# Side-chain replacements in an antibody Fv modelled against a DUF3876 protein

The target is a DUF3876 domain-containing protein from Bacteroidales, and the sequence used may represent a single domain of it.

Target sequence: ENRRDLLCGNWESVEGKPDVLIYKEGEAYKVTVFKRSGIRRKLKPETYLLQEENGNLFMNTGFRIDVSYNEATDILTFSPNGDYVRVNPKPDHPIGEQ

Starting Fv sequence: VH: QVQLVQSGSELKKPGASVKVSCKASGYNITKYDTNWVRQAPGQGLEWMGWINGKRGKPTYAQGFTGRFVFSLDTSVSTAYLQISSLKAEDTAVYYCARFADPSLFDINPDYLKDVWGQGTTVTVSS VL: DIQMTQSPSTLSASVGDRVTITCRASQSILKFLAWYQQKPGKAPKLLIYKASNLASGVPSRFSGSGSGTEFTLTISSLQPDDFATYYCQQTILYIRTFGQGTKLEIK

Here is the predicted structure of the unmutated complex.
Amino acid sequence: ENRRDLLCGNWESVEGKPDVLIYKEGEAYKVTVFKRSGIRRKLKPETYLLQEENGNLFMNTGFRIDVSYNEATDILTFSPNGDYVRVNPKPDHPIGEQ
Amino acid sequence: QVQLVQSGSELKKPGASVKVSCKASGYNITKYDTNWVRQAPGQGLEWMGWINGKRGKPTYAQGFTGRFVFSLDTSVSTAYLQISSLKAEDTAVYYCARFADPSLFDINPDYLKDVWGQGTTVTVSS
Amino acid sequence: DIQMTQSPSTLSASVGDRVTITCRASQSILKFLAWYQQKPGKAPKLLIYKASNLASGVPSRFSGSGSGTEFTLTISSLQPDDFATYYCQQTILYIRTFGQGTKLEIK
């Protein structure tokens, strides 16, 4: 439930793959992948649902893309694109420890 | 109250340096990015970049990658902008800001708070 | 990377008028656009985030719309307090870009 909350924010690939943004909209969690195409490498964002099933995170781009998060290192991993580091400070919940 | 309070106006000669402070109160500066925005007289807002509050890592907009240095002292909850080798065209009001982050809106409404310093006027004249 | 172009640069209007300011992005920014209001000598103030959501405390006469590359800010019935300069800002990606501003003047 709250596991996907920790993933919200901007993420930068360690291997030069497209950056991603994860955000909550209503009850849905979305991943926007900032692909570039064309002569000028124009930004072409593509948005997918970030789903969770039995503790497993994934998204469906026409293929199942597994998503994993290592809380100890704050590293996000997508099966085809590899590791991502968080750009902004890690989000906190409204109550409790700040 | 959540606020950013900047140091006072500066009058400088070309070639000098200036260091503008931006003190955060009412929130933990390590949990947010602090942005810097320039506004030359009669001109629009120009984003200069930001500094990550947790890591202290700056990101500079194109055109601000030389004489401009962002830094952070978390022990006094203060971000800094240092401008070296001042030029007349550096004359401007400089703002620090914590922008609302709409990617975190539904997680914590505190991330929707838009917080700006009062601005620091830097005047560079011979 | 992403350029933001506002129009008009200056707009003259009377109290009670409906005014519309436009903002175009050079590339798609989805709905990640903010609008700011700035009065002389003061820091800017957030009006709208995510293209159409009013920030806290902003009067309902302000509204925003658009997605992709074209966006509008509308003030349905102009009040004396609304004469100011307005900026759009793209908020996609972790970098930010302001438009050049639209000065709204009293006629």
């Amino acid at each position: 439930e709250n596991r996907r909350d920790l993933l919200c924010g901007n993420w930068e690939s360690v291997e030069g793959k497209p950056d991603v943004l994860i955000y909550k909209e209503g009850e849905a969690y979305k991943v926007t992948v900032f692909k570039r195409s064309g002569i000028r490498r124009k930004l072409k964002p593509e948005t997918y649902l970030l789903q969770e099933e039995n503790g497993n995170l994934f998204m469906n781009t026409g293929f199942r893309i597994d998503v994993s998060y290592n809380e100890a290192t704050d590293i996000l991993t997508f099966s085809p694109n590899g590791d991502y580091v968080r750009v902004n400070p890690k989000p906190d919940h409204p109550i409790g420890e700040q | 109250q959540v606020q950013l309070v900047q140091s006072g106006s500066e009058l400088k000669k070309p070639g000098a340096s200036v260091k503008v402070s931006c003190k955060a109160s009412g929130y933990n500066i390590t949990k947010y990015d602090t942005n810097w925005v320039r506004q030359a007289p009669g001109q629009g807002l120009e984003w200069m970049g930001w500094i990550n509050g947790k890591r202290g890592k700056p990101t500079y907009a194109q055109g601000f990658t030389g004489r401009f240095v962002f830094s952070l002292d978390t022990s006094v909850s203060t971000a800094y902008l240092q401008i070296s080798s001042l030029k007349a065209e550096d004359t401007a009001v400089y703002y620090c800001a914590r922008f609302a982050d709409p990617s975190l809106f539904d997680i914590n409404p505190d991330y929707l708070k838009d917080v700006w310093g009062q601005g620091t006027t830097v005047t560079v004249s011979s | 990377d992403i350029q933001m172009t506002q129009s008009p640069s200056t707009l003259s209007a009377s109290v009670g008028d409906r005014v519309t300011i436009t903002c175009r992005a050079s590339q798609s920014i989805l709905k990640f656009l903010a609008w700011y209001q700035q009065k002389p000598g003061k820091a800017p103030k957030l009006l709208i985030y995510k293209a159409s959501n009013l920030a806290s405390g902003v009067p309902s006469r302000f509204s925003g719309s658009g997605s992709g590359t074209e966006f509008t800010l509308t003030i349905s019935s102009l009040q004396p307090d609304d004469f100011a300069t307005y900026y759009c800002q793209q908020t996609i990606l972790y970098i930010r870009t302001f438009g050049q501003g639209t000065k709204l003047e009293i006629k």

The site spans several target strands, Asp5 in a helix, and the loop from Val87 to Asp92. The heavy chain initially covers that loop and the region around Cys8 and Lys24, while the light chain mainly meets the strands around Leu21, Phe34 and Pro45. Residues are numbered sequentially along each chain, not by an antibody convention. Those marked heavy or light belong to the binder.

All structures and binding outcomes here are computed predictions, with no assay behind them. Each round modifies the parent sequence, meaning the leading design at that point, and is compared with it.

## Round 1: heavy Lys31Arg + light Leu30Glu

Heavy Lys31, in CDR-H1, forms a salt bridge with target Asp92, and light Leu30, in CDR-L1, rests on target Pro45. The double replacement scores far below the parent sequence and is discarded.

The variant cannot be placed reliably on the target, so its contacts are unknown. Arginine keeps the positive charge, whereas glutamate puts a charge at a nonpolar contact, but their effects cannot be separated here.

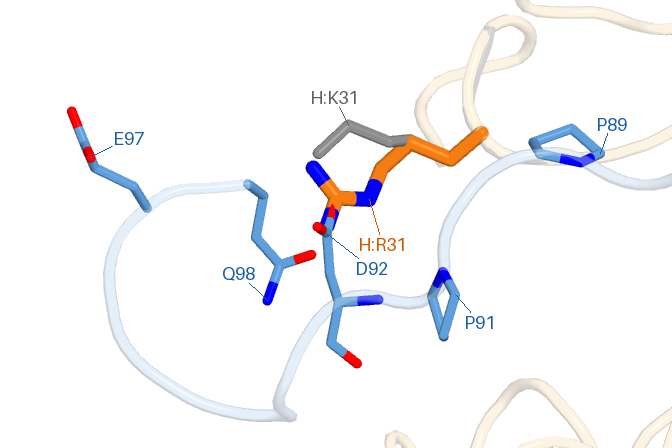
Heavy Lys31Arg is overlaid on the parent pose near target Pro91 and Asp92, with the old side chain gray, the new one orange and target residues blue. These views use one predicted model apiece and draw its polar contacts as dashes; the text counts only contacts that most of the models share.

## Round 2: light Tyr94Val

Light Tyr94, in CDR-L3, lies against target Asn10 and Val87. Valine is predicted to be neutral, and tyrosine stays.

The smaller side chain reaches the same residues, suggesting that the ring and hydroxyl add little.

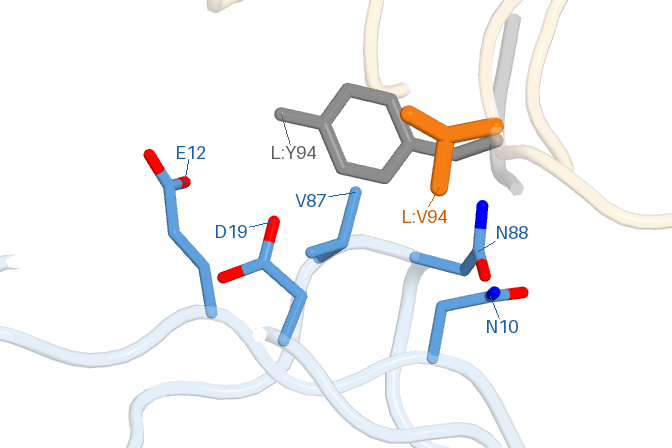
Light Tyr94Val is shown with target Asn10 and Val87.

## Round 3: heavy Ser103Ala

Heavy Ser103, in CDR-H3, only grazes target Cys8, Gly9 and the stretch from Leu21 to Lys24. The alanine variant is expected to be a stronger binder and becomes the parent sequence.

Heavy Ala103 settles against target Gly9. Glycine leaves its backbone open to close approach, and a methyl group probably suits that surface better than a hydroxyl with no hydrogen-bond partner on the target.

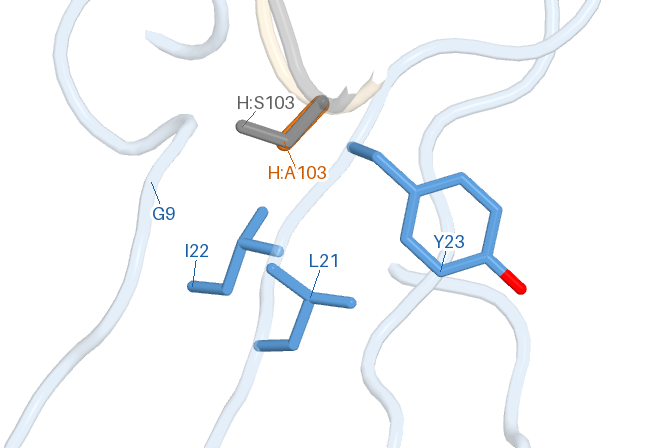
Heavy Ser103Ala is shown with target Gly9, Leu21, Ile22 and Tyr23.

## Round 4: light Gln27Leu

Light Gln27, in CDR-L1, touches target Lys42 and Leu43 and hydrogen-bonds to the Leu43 backbone. Leucine scores level with the parent sequence and is not adopted.

Light Leu27 contacts target Leu43 and Pro45, but the hydrogen bond disappears and light Leu30 loses Pro45. The new nonpolar contact may simply offset these losses.

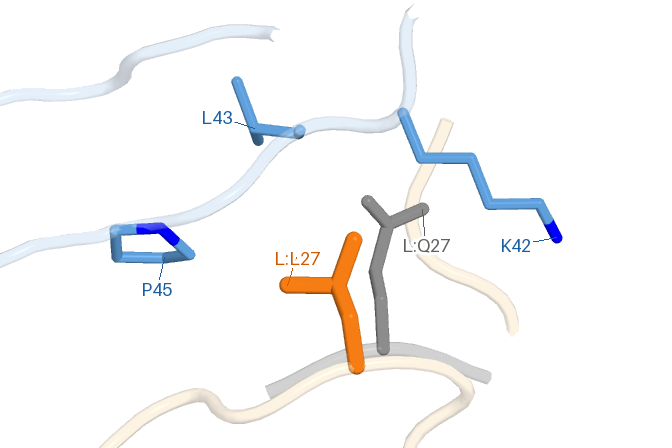
Light Gln27Leu is shown with target Lys42, Leu43 and Pro45.

## Round 5: light Phe32Pro

Light Phe32, in CDR-L1, sits against target Leu21 and Tyr23. Proline is strongly disfavored by the calculation, so phenylalanine remains.

No dependable binding geometry emerges. Proline removes an aromatic ring from a hydrophobic patch and constrains the loop backbone, either of which could account for the result.

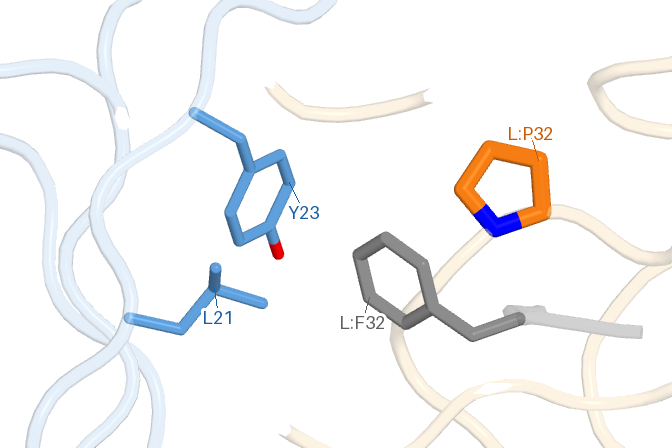
Light Phe32Pro is shown with target Leu21 and Tyr23.

## Round 6: heavy Ile107Met

Heavy Ile107, in CDR-H3, nestles among target Asp5, Cys8, Lys24 and Pro91. Methionine gives a predicted loss and is set aside.

Heavy Met107 keeps target Asp5 and reaches Ile95, but leaves Cys8, Lys24 and Pro91. Compact, branched isoleucine appears to fill this space better than a longer, flexible chain.

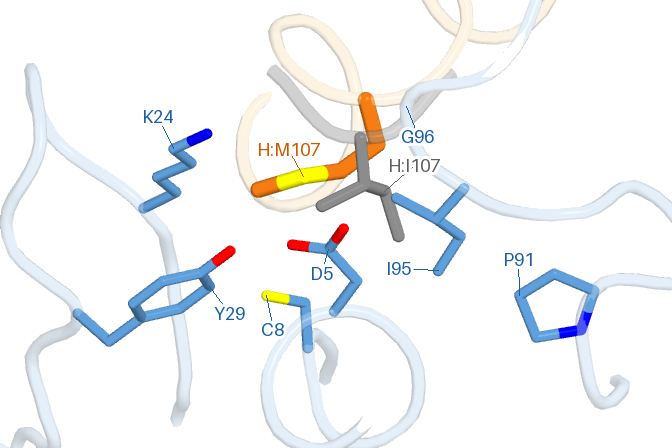
Heavy Ile107Met is shown with target Asp5, Cys8, Lys24, Pro91 and Ile95.

## Round 7: heavy Ile107Glu

The same isoleucine, with its contacts to target Asp5, Cys8, Lys24 and Pro91, now gives way to glutamate. This variant is expected to be a much weaker binder, and the parent sequence stands.

Its position on the target is too uncertain to interpret. A carboxylate would plausibly be costly to bury beside target Cys8 and could be repelled by Asp5, despite the nearby Lys24.

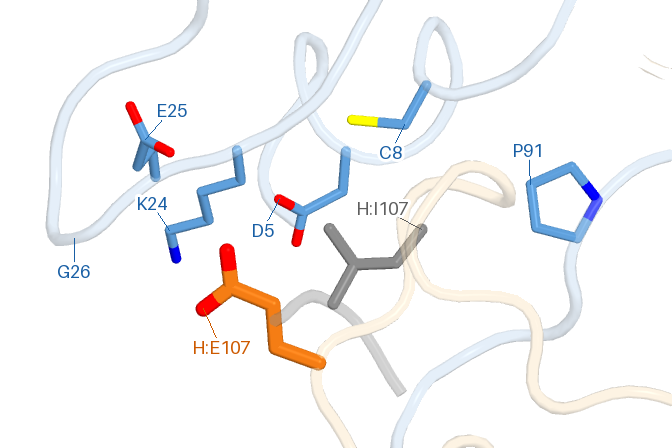
Heavy Ile107Glu is overlaid on the parent pose near target Asp5, Cys8, Lys24 and Pro91.

## Round 8: heavy Leu104Tyr

Heavy Leu104, in CDR-H3, contacts target Cys8 and Pro91. Tyrosine is favored by the calculation and is carried forward.

Heavy Tyr104 retains those contacts, adds target Gly9, and hydrogen-bonds to Arg86 and the Pro89 backbone. The likely advantage is that its ring covers the nonpolar surface while its hydroxyl reaches polar groups that leucine cannot engage.

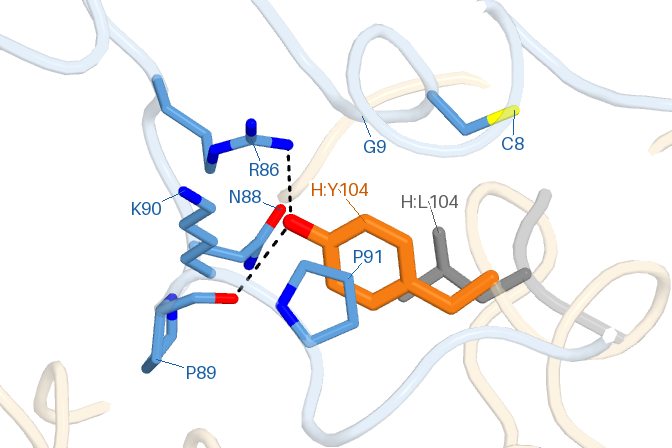
Heavy Leu104Tyr is shown with target Cys8, Gly9, Arg86, Pro89 and Pro91.

## Round 9: heavy Tyr32Thr + light Tyr94Asp

Heavy Tyr32, in CDR-H1, just brushes target Pro89, while light Tyr94 meets target Asn10 and Val87. Together the replacements bring a large predicted loss, and neither is kept.

Heavy Thr32 remains marginal, and light Asp94 has no persistent target contact. Heavy Lys31 shifts its packing from target Asp92 to Pro89, heavy Trp50 loses Val87, and heavy Asn52 loses Pro89. Aspartate may be unwelcome near target Glu12 and Asp19, although removing the heavy-chain ring could also unsettle its loop.

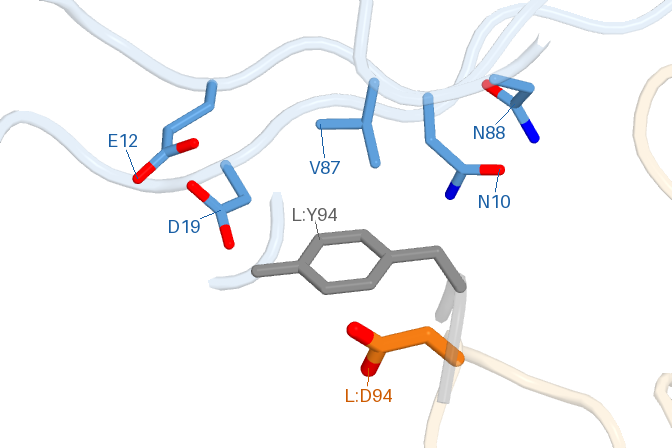
Light Tyr94Asp is shown with target Asn10, Glu12, Asp19 and Val87.

## Round 10: heavy Tyr104Ala

Heavy Tyr104 covers target Cys8, Gly9 and Pro91 and hydrogen-bonds to Arg86 and the Pro89 backbone. Truncation to alanine is predicted to be highly deleterious and is rejected.

Heavy Ala104 makes no lasting contact. In addition, heavy Ala103 leaves target Gly9, heavy Ile107 leaves Lys24, and light Lys50 loses its salt bridge to Glu25. The tyrosine therefore seems to hold the surrounding interface in place.

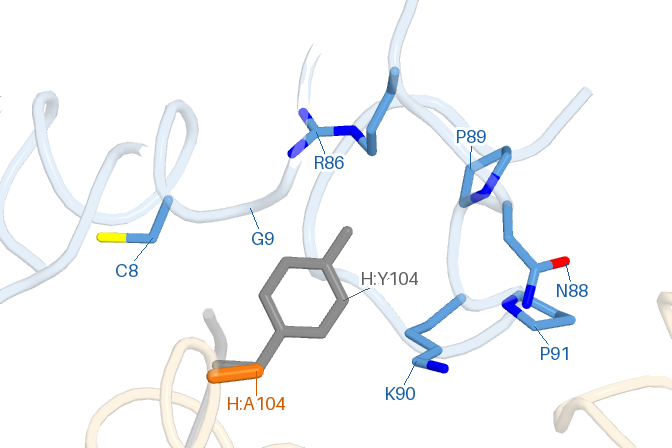
Heavy Tyr104Ala is shown with target Cys8, Gly9, Arg86, Pro89 and Pro91.

## Round 11: heavy Tyr104Met + light Leu30Met

This round pairs another replacement of heavy Tyr104, which links target Cys8 and Gly9 to Arg86, Pro89 and Pro91, with one of light Leu30, which touches target Pro45. The variant scores below the parent sequence and is dropped.

Light Met30 preserves the Pro45 contact, and light Tyr94 gains a hydrogen bond to target Glu12. Heavy Met104 touches only Cys8 and Pro91, as leucine does. The missing tyrosine hydrogen bonds are a plausible cause, though light Met30 may contribute.

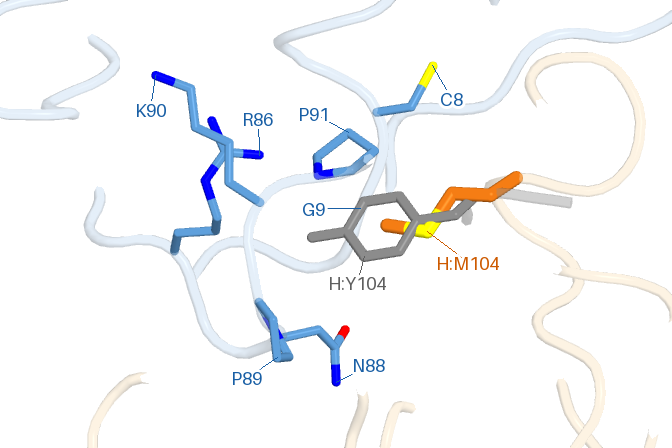
Heavy Tyr104Met is shown with target Cys8, Arg86, Pro89 and Pro91.

## Round 12: heavy Asp33Tyr

Heavy Asp33, in CDR-H1, touches and hydrogen-bonds to target Asn88. With tyrosine, predicted binding is essentially unchanged, so aspartate is retained.

Heavy Tyr33 lies along target Val87, Asn88 and Pro89 and hydrogen-bonds to the Val87 backbone. Heavy Tyr104 picks up a hydrogen bond to Asn88, while heavy Trp50 loses Val87. The ring apparently redistributes contacts on this loop without net benefit.

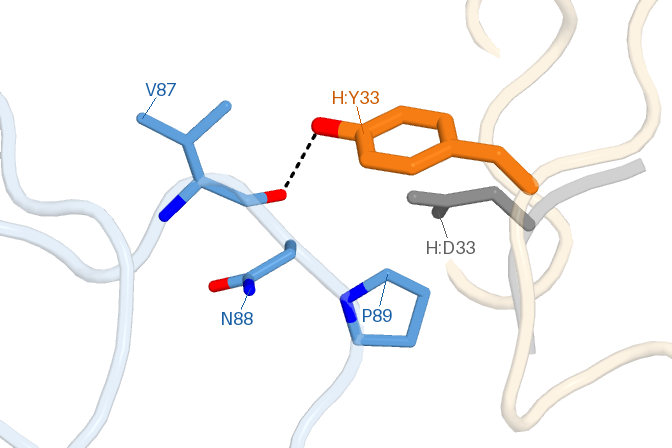
Heavy Asp33Tyr is shown with target Val87, Asn88 and Pro89.

## Round 13: light Leu30Glu

Light Leu30, the neighbor of target Pro45, is now replaced on its own. The calculation disfavors glutamate, and leucine stays.

Light Glu30 hydrogen-bonds to target Thr47 but abandons Pro45, and the hydrogen bond to target Asn88 passes from heavy Asp33 to heavy Tyr104. The new polar contact probably fails to repay the lost hydrophobic one. This replacement may thus explain part of round 1, although the parent sequences differ.

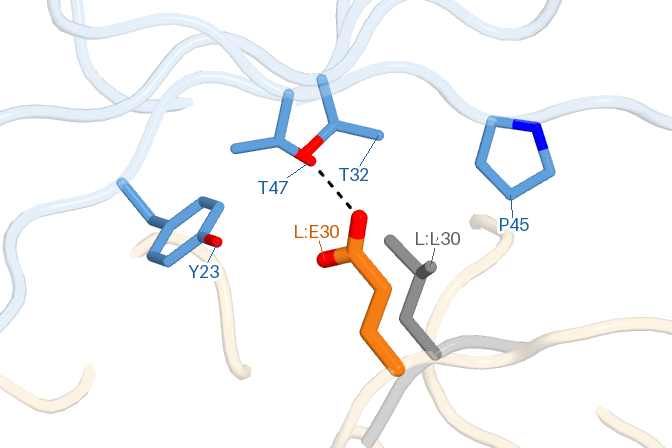
Light Leu30Glu is shown with target Pro45 and Thr47.

## Round 14: light Ser28Arg

Light Ser28, in CDR-L1, also adjoins target Pro45. A large predicted loss follows its replacement by arginine, which is not retained.

Light Arg28 still touches Pro45, while heavy Tyr104 loses its hydrogen bond to the target Pro89 backbone. A bulky cation near target Lys44 might shift the Fv, but the contacts do not fully explain so large an effect.

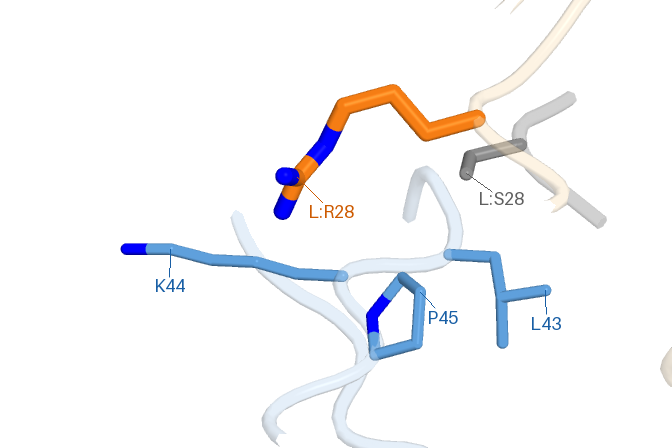
Light Ser28Arg is shown with target Leu43, Lys44 and Pro45.

## Round 15: heavy Asp106Glu + light Tyr94Arg

Heavy Asp106, in CDR-H3, lies against target Lys24, and light Tyr94 against target Asn10 and Val87. The combination yields a predicted gain, and both replacements enter the parent sequence.

Heavy Glu106 keeps Lys24 and hydrogen-bonds to the target Gly26 backbone, despite approaching the like-charged Glu25. Light Arg94 hydrogen-bonds to target Asn10 and contacts Asn88. Heavy Tyr104 takes over the Asn88 hydrogen bond from heavy Asp33, and heavy Trp50 loses Val87. Glutamate's reach may help, as may a positive charge near target Glu12 and Asp19, but neither replacement is tested alone.

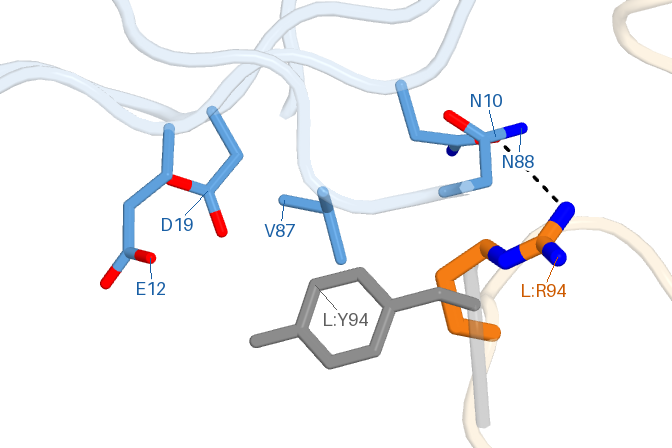
Light Tyr94Arg is shown with target Asn10, Glu12, Asp19 and Asn88.

## Round 16: heavy Ala103Gln + light Ile92Val

Heavy Ala103 abuts target Gly9, and light Ile92, in CDR-L3, spans target Phe34, Leu43 and Pro45. The resulting Fv is expected to bind much more weakly and is discarded.

Heavy Gln103 touches Gly9 and Leu21, whereas light Val92 keeps only Phe34. Light Arg94 gains a salt bridge to target Glu12 and contact with Val87. However, the hydrogen bonds from heavy Tyr104 to Arg86 and heavy Asp101 to Asn88 disappear, as does heavy Lys54's contact with Pro89. Crowding by glutamine, reduced coverage by valine, or both could be responsible.

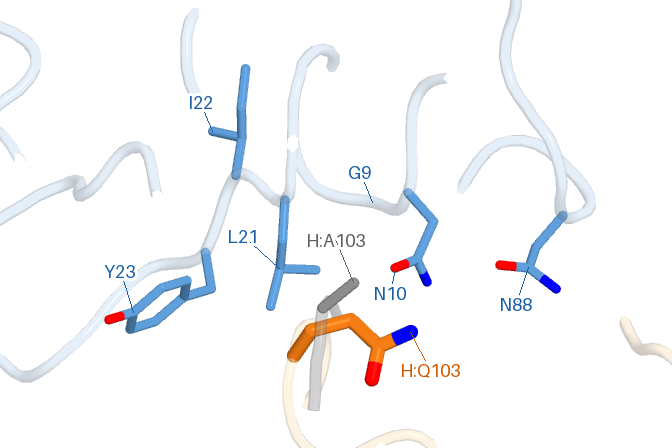
Heavy Ala103Gln is shown with target Gly9, Leu21 and Asn88.

## Round 17: light Leu93Lys

Light Leu93, in CDR-L3, leans on target Phe34. The calculation finds little to choose between lysine and leucine, leaving the parent sequence unchanged.

Light Lys93 maintains the Phe34 contact and forms a salt bridge with target Asp19, but also approaches target Arg36. Attraction and repulsion may roughly cancel.

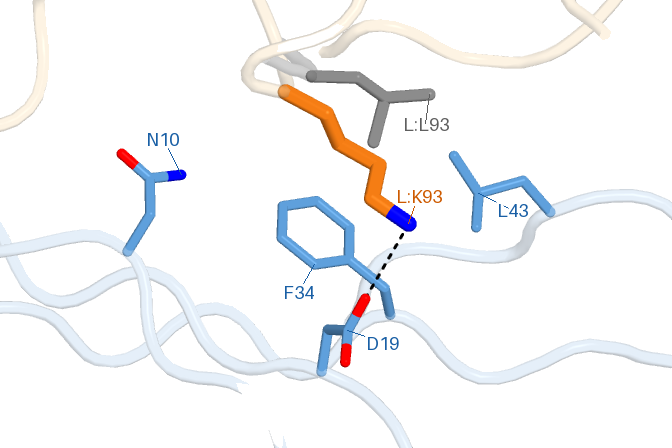
Light Leu93Lys is shown with target Asp19 and Phe34.

## The final design and the target's preferences

The best design overall comes from round 15 and carries heavy Ser103Ala + heavy Leu104Tyr + heavy Asp106Glu + light Tyr94Arg. It is expected to be a much stronger binder than the starting Fv, and its interface is modelled with confidence.

Final Fv sequence: VH: QVQLVQSGSELKKPGASVKVSCKASGYNITKYDTNWVRQAPGQGLEWMGWINGKRGKPTYAQGFTGRFVFSLDTSVSTAYLQISSLKAEDTAVYYCARFADPAYFEINPDYLKDVWGQGTTVTVSS VL: DIQMTQSPSTLSASVGDRVTITCRASQSILKFLAWYQQKPGKAPKLLIYKASNLASGVPSRFSGSGSGTEFTLTISSLQPDDFATYYCQQTILRIRTFGQGTKLEIK

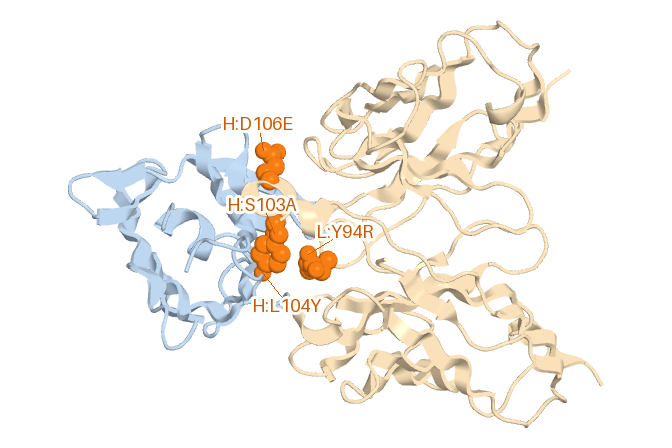
The final complex is shown with the target pale blue, the binder pale orange and the side chains that differ from the start as orange spheres.

The predictions favor an interface centered on CDR-H3. Heavy position 104 does best with tyrosine, which covers target Cys8, Gly9 and Pro91 while hydrogen-bonding to Arg86, Asn88 and the Pro89 backbone. Beside it, small nonpolar alanine suits heavy 103 against Gly9, and branched isoleucine suits heavy 107 among Asp5, Cys8 and Lys24.

On the light chain, the predictions favor hydrophobic cover: Phe32 over target Leu21 and Tyr23, Leu30 on Pro45 and, less certainly, Ile92 across Phe34, Leu43 and Pro45. Heavy Glu106 and light Arg94, which hydrogen-bond to the target Gly26 backbone and Asn10 respectively, are supported only as a pair. Heavy 33 and light 27 and 93 tolerate the alternatives tried, but their new contacts bring no predicted gain.

The calculation argues against truncating heavy 104, methionine or glutamate at heavy 107, and arginine at light 28, glutamate at light 30 or proline at light 32. Glutamine at heavy 103 and aspartate at light 94 also warrant caution, although each is disfavored only in combination with another replacement.